Designing a minibinder for a Polyangiaceae general stress protein

An exposed protein sheet is an awkward thing to grip. Its greasy side chains favor burial, while its charges and backbone need polar partners to replace the water they lose. That is the challenge on our target, a general stress protein from Polyangiaceae with an FMN-binding split barrel domain. The site lies mostly on strands and mixes methionines and aromatic rings with charged residues.

Target sequence: MSELHALLREFDTAMLVTMTPEGLMRGRPMEIQEPAELMDCDLWFVTEDEAAKTGEIAREHQVAVCCYRPRDRAYISISARATIERNEEKIRSLWKPSWKAWLPAGPTHPHAALLKLYVERAEYWEPEGGRLRVLYEKAKALVQRRSAEDKLNPPKHI

The starting binder has 66 residues: MKDFEVIKKDGELYLKSKDGEEKKIKSVLVFEYPKEGIVVFVFLDDGTAVAFDFEEAVKLFKKLAQ

Predicted starting complex, target first:
Amino acid sequence: MSELHALLREFDTAMLVTMTPEGLMRGRPMEIQEPAELMDCDLWFVTEDEAAKTGEIAREHQVAVCCYRPRDRAYISISARATIERNEEKIRSLWKPSWKAWLPAGPTHPHAALLKLYVERAEYWEPEGGRLRVLYEKAKALVQRRSAEDKLNPPKHI
Amino acid sequence: MKDFEVIKKDGELYLKSKDGEEKKIKSVLVFEYPKEGIVVFVFLDDGTAVAFDFEEAVKLFKKLAQ
């Protein structure tokens, strides 16, 4: 995870890719926040909770984060699970002036939220040698463990 | 330039790497980044993606014009 965080600092724009209920993928530019400032997730953003504006229920869903560096055609591809957390106190305490790009009303902006990501896989295309590196893969280790448990016993509840 | 090839099998599209590994293409998204320009991301069934600039993407998909 620390290698992923360090490498992300070498890229400019992160494209957050989400899926609509209909299965369409949509992207928007976002600012990745300092990982050390929020220790209960792998990546995080500030955003306006659009579901709250429409009365929709906030939920977990699969997202991607895509970064590209034109000078050497390097890229980072991140697969993650995302959650929305409404936390007015944390937003006020962590507030930064740059956040006005997403939250124009300041620390008390209506529907202000934290978007927390839990990385499942992160890949980096190295410009030297033209090789794909896996920087992180959580789900592969978990799947292998669950498969072994399923073969021995009926499904467990945890 | 990345060494990839798009292959059609039984009505499905696959991205084949130089090493011969084939992964099913889930989606092709075209993003306009503020500073980085037009970038094409090919999303695969395993939840990963491969990035191409505009010139690379044109070459990659020309072979499907049949």

All structures and binding changes here are computed by a model that judges predicted interfaces, and none is measured. Each mutant is compared with the parent sequence, meaning the best design so far.

1. Problem: What does F to Y at position 41 do? Solution: The modelled interaction gets much weaker. The binder's F41, on strand 5, rests against target C66, and with tyrosine there the model cannot place the binder reliably. An added hydroxyl may be costly to bury in these particular surroundings. The starting design remains the parent sequence.

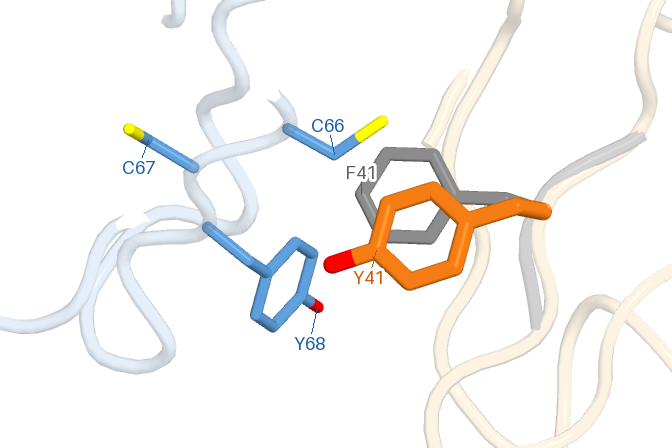
F to Y at position 41, overlaid on the earlier pose near target C66, C67 and Y68, with the old side chain gray, the new one orange and target residues blue. The close-ups each come from a single predicted structure, whose polar contacts are dashed; a bond that most other predictions lack is treated as absent in the text.

2. Problem: How does A to Q at position 49 fare? Solution: This mutant is less likely to bind, by the model, and is dropped. On binder strand 6, A49 makes a backbone hydrogen bond to target S77. Glutamine leaves the binding geometry uncertain, perhaps because a longer side chain is hard to fit where the two backbones meet.

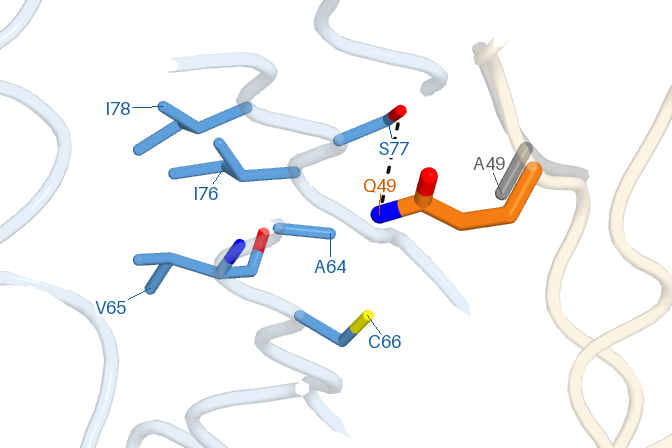
A to Q at position 49, with target A64, C66 and S77.

3. Problem: What if we combine K to S at position 2, A to N at 49, V to Y at 50 and D to A at 53? Solution: The set is predicted to be very harmful, so the parent sequence stays. In the parent, binder K2 hydrogen-bonds to the backbone of target R73, D53 pairs with that arginine's charge, A49 bonds to target S77 and V50 touches target Y75. No dependable complex emerges, and the blame cannot be divided.

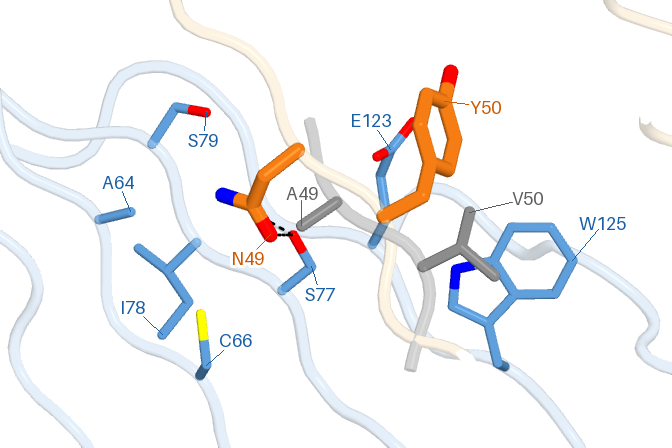
A to N at position 49 and V to Y at 50, with target C66, S77 and W125.

4. Problem: What comes of S to A at position 27, F to Y at 41, G to W at 47 and A to I at 51? Solution: The modelled interaction gets stronger, and this mutant becomes the parent sequence. Binder G47 only grazed target S79, whereas W47 spreads across target V17, T18, M19, M25, Q62, V63 and A64, plausibly burying considerable nonpolar surface. Binder A27 settles against target M25, and I51 adds target C66 to the Y68 and Y75 that alanine touched.

The binder also shifts, and its K2 and Y33 lose hydrogen bonds to the target backbone. Its Y41, predicted to be harmful alone, now lies against target C66, so context seems to matter. This mutant cannot tell us which change earns the gain.

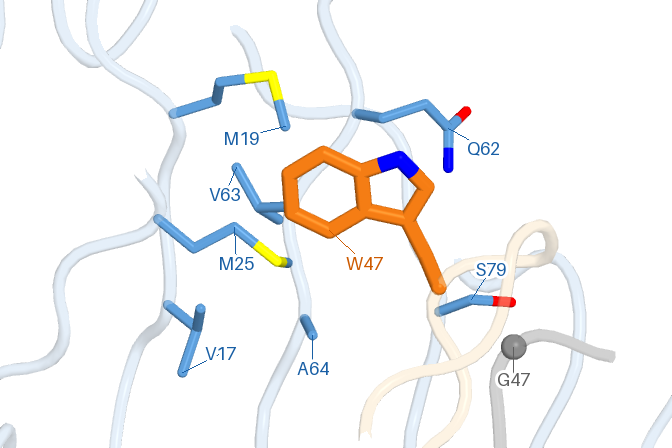
G to W at position 47, with target V17, M19, M25 and A64.

5. Problem: What about K to R at position 26, F to I at 31, Y to L at 41 and D to R at 53? Solution: The mutant is far less likely to bind, by the model, and we discard it. The parent's K26 touches target M19 and M25, its F31 target M15 and G27, and its Y41 target C66. The mutant has no trustworthy placement. Losing two rings may hurt, as may putting a positive charge where binder D53 paired with target R73.

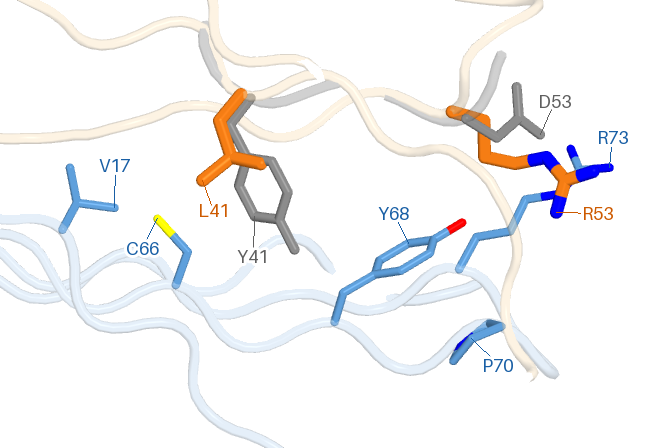
D to R at position 53 and Y to L at 41, with target C66, Y68 and R73.

6. Problem: How does the model respond to V to A at position 50? Solution: The change is predicted to be helpful and is carried forward. Either side chain, on binder strand 6, merely brushes target Y75. Elsewhere, binder K2 regains its hydrogen bond to the backbone of target R73, and binder K23 forms a salt bridge with target E123. A smaller residue may let the surfaces settle together.

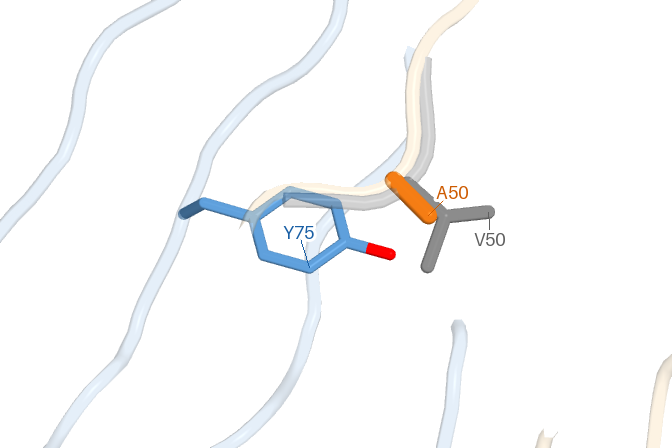
V to A at position 50, beside target Y75.

7. Problem: What follows from D to R at position 3, F to Y at 4, D to E at 46 and F to M at 52? Solution: The modelled interaction gets much weaker, and the parent sequence stands. Binder F4 leans on target W125, but the other original residues only skim the target. The model finds no convincing arrangement for the mutant, and these sparse contacts do not explain why.

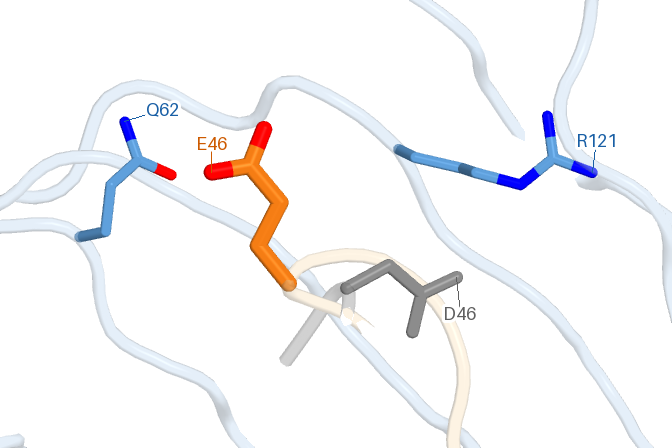
D to E at position 46, with target Q62 and R121.

8. Problem: Suppose we make K to E at position 2, E to K at 36, E to K at 55 and E to F at 56? Solution: Together they are predicted to be very harmful, and none is kept. The binder's position 2 lets go of target R73, Y75 and W125, while K36 still touches target P70. On binder helix 1, K55 loses its faint contact with target R73, and F56 cannot make glutamate's salt bridge to it. Stripping partners from this arginine probably contributes.

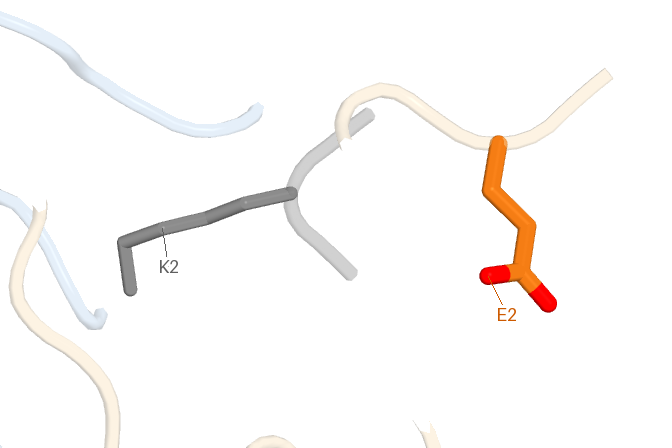
K to E at position 2, with the old binder overlaid on the new pose and no target residue near enough to draw.

9. Problem: What is the effect of F to I at position 43? Solution: The mutant is more likely to bind, by the model, and becomes the parent sequence. On binder strand 5, isoleucine keeps phenylalanine's contacts with target V17 and M25 but gives up target A64 and C66. Lost contacts do not explain a gain, though a compact hydrophobic group may fit better near binder W47, which shares part of this patch.

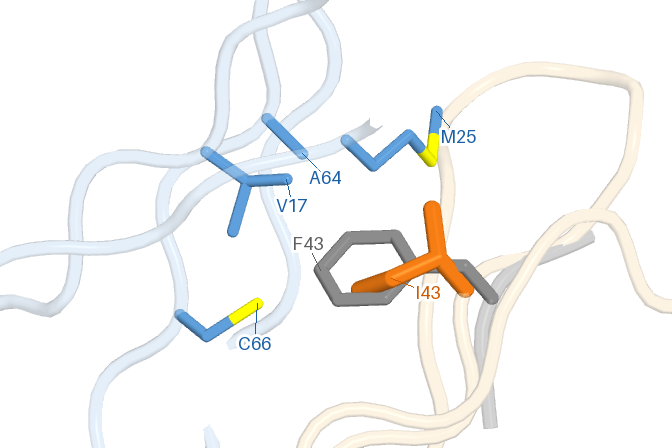
F to I at position 43, with target V17, M25, A64 and C66.

10. Problem: Does D to N at position 3 matter? Solution: It is predicted to be harmless but no improvement, so D3 stays. This binder loop residue has no lasting target contact, and asparagine only grazes target W125. Its charge seems to count for little.

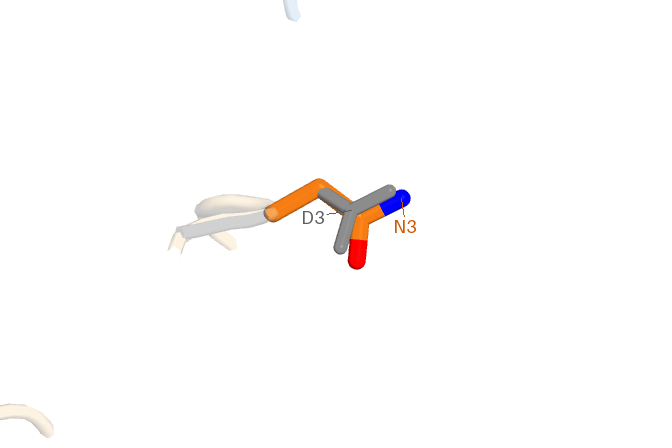
D to N at position 3, with no target residue close enough to show.

11. Problem: How do E to K at position 36, I to V at 43, D to L at 53 and E to R at 56 perform? Solution: The modelled interaction gets far weaker, and we keep the parent sequence. Binder K36 and V43 retain their predecessors' contacts. Binder L53 lies against target Y68 and R73 but cannot pair with a charge, and binder R56 disengages. Losing both salt bridges to target R73 is a plausible cause, though not an isolated one.

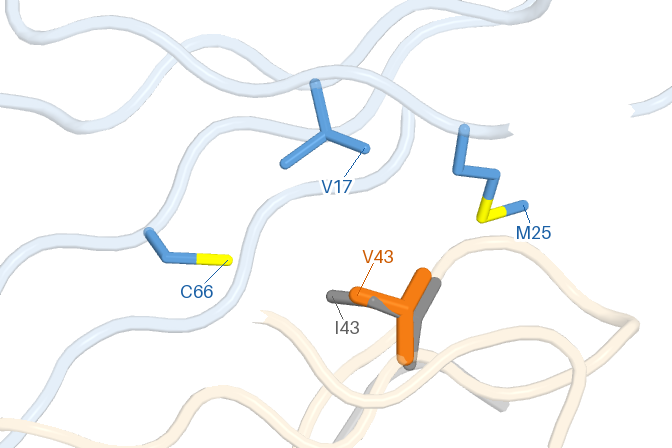
I to V at position 43, with target V17, M25 and C66.

12. Problem: And D to N at position 19? Solution: The mutant is about as likely to bind as before, by the model, and is not adopted. Neither side chain in this binder loop engages the target consistently, so there is apparently little to gain or lose.

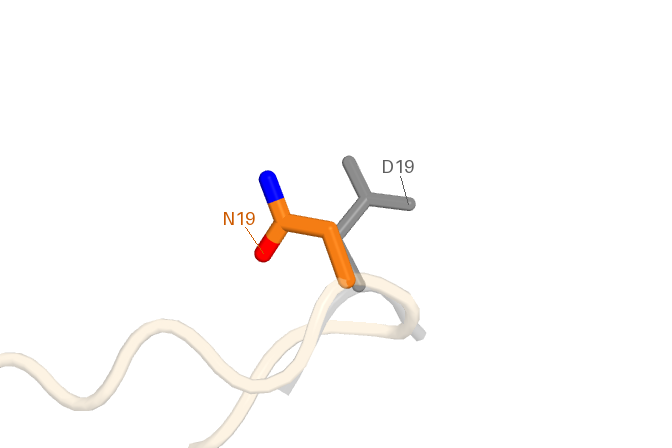
D to N at position 19, too far from the target for any of its residues to appear.

13. Problem: What happens with K to L at position 2, A to M at 49, E to H at 55 and E to R at 56? Solution: This combination is predicted to be very harmful and is set aside. Binder M49 keeps the backbone bond to target S77 and adds contacts with target V17, A64, V65 and C66. However, binder L2 holds on to only target W125, the salt bridges from binder E55 and E56 to target R73 vanish, and binder R56 brings a like charge near it. Extra packing apparently cannot make up for this.

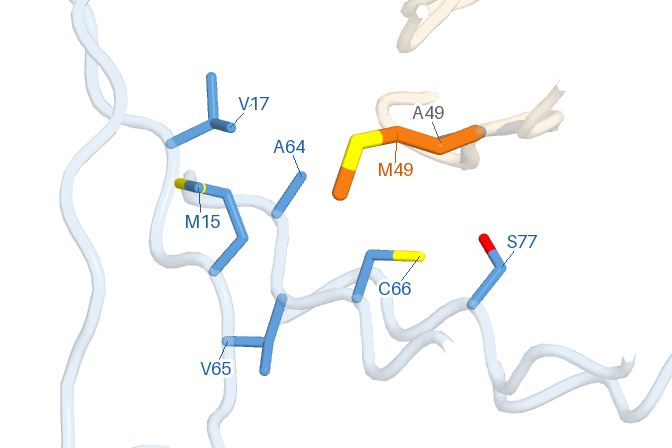
A to M at position 49, with target V17, A64, C66 and S77.

14. Problem: Where does D to P at position 53 lead? Solution: The modelled interaction gets weaker, so aspartate stays. Proline, on binder strand 6, touches target R73 without forming the salt bridge, and binder K2 loses its hold on target R73 and Y75. This supports a role for the acid, although proline may also distort the strand.

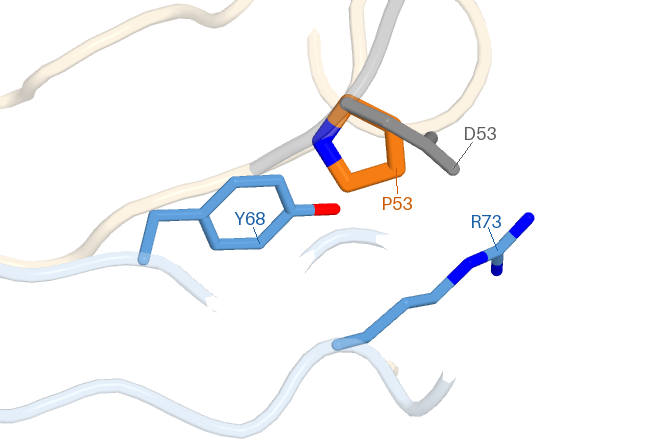
D to P at position 53, with target Y68 and R73.

15. Problem: What does W to G at position 47 do? Solution: The mutant is much less likely to bind, by the model, and tryptophan is retained. The binder's broad contact around target V17, M19 and M25 disappears, leaving glycine to skim target A64, I78 and S79. This lone reversal suggests that W47 supplies much of the gain in mutant 4.

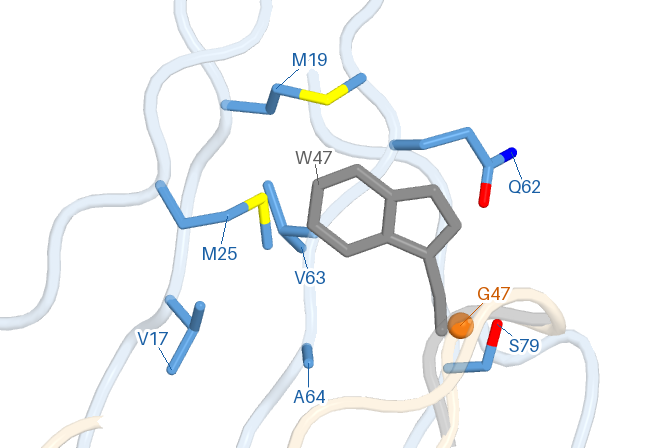
W to G at position 47, with target V17, M19, M25 and S79.

16. Problem: How about E to D at position 36? Solution: The modelled interaction is essentially unchanged, as is the parent sequence. Both acids in this binder loop rest on target P70, so the extra length seems unimportant.

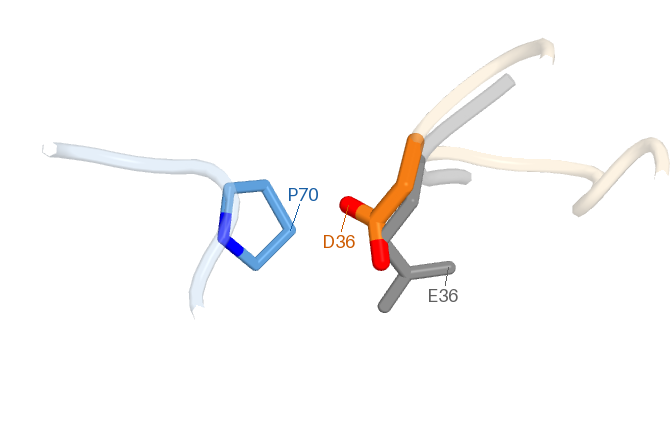
E to D at position 36, beside target P70.

17. Problem: What results from A to S at position 27? Solution: The change is predicted to be harmless, with no advantage, and alanine remains. Either small residue on binder strand 4 sits against target M25, suggesting that this position adds little to mutant 4's gain.

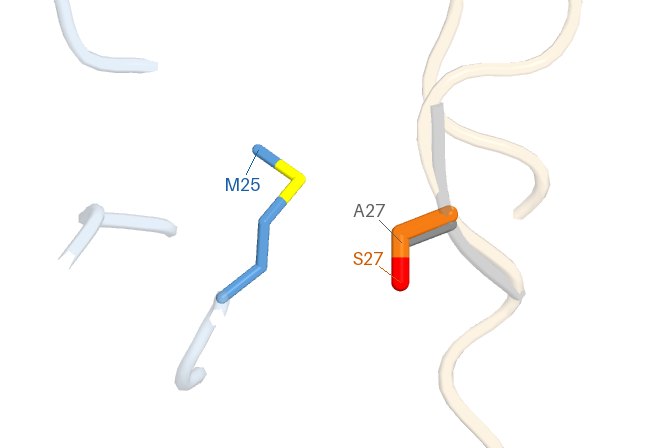
A to S at position 27, beside target M25.

The best design is mutant 9, which carries A27, Y41, I43, W47, A50 and I51. By the model, it is far more likely to bind than the starting design, and its interface is predicted with confidence.

Final sequence: MKDFEVIKKDGELYLKSKDGEEKKIKAVLVFEYPKEGIVVYVILDDWTAAIFDFEEAVKLFKKLAQ

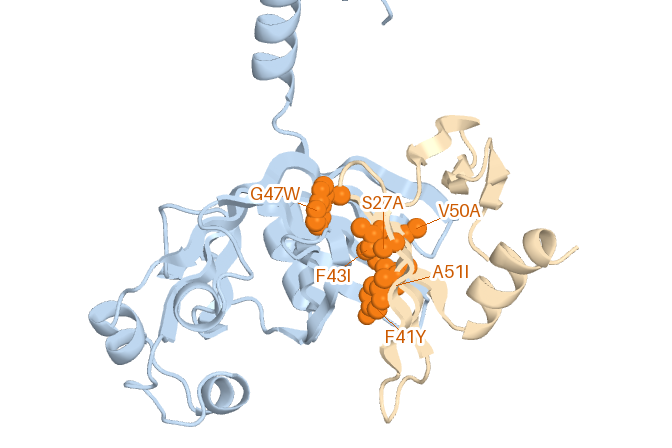
The final complex, with the target pale blue, the binder pale orange and side chains that differ from the start as orange spheres.

What does this target want? The predictions favor a large aromatic side chain at binder position 47, covering the patch around target V17, M19, M25 and A64, with a compact isoleucine nearby at 43. Binder L29, F31, V39, Y41 and I51 extend the packing toward target M15, C66, Y68 and Y75, though their separate worth is unresolved. Alanine is favored at binder positions 49, whose backbone bonds to target S77, and 50.

Around target R73, the predictions favor acids at binder positions 53, 55 and 56, plus K2 for its hydrogen bond to the target backbone. They argue against removing the tryptophan, enlarging position 49, or putting neutral or positive groups in place of those acids, although much of the evidence on the last two points comes from combined changes.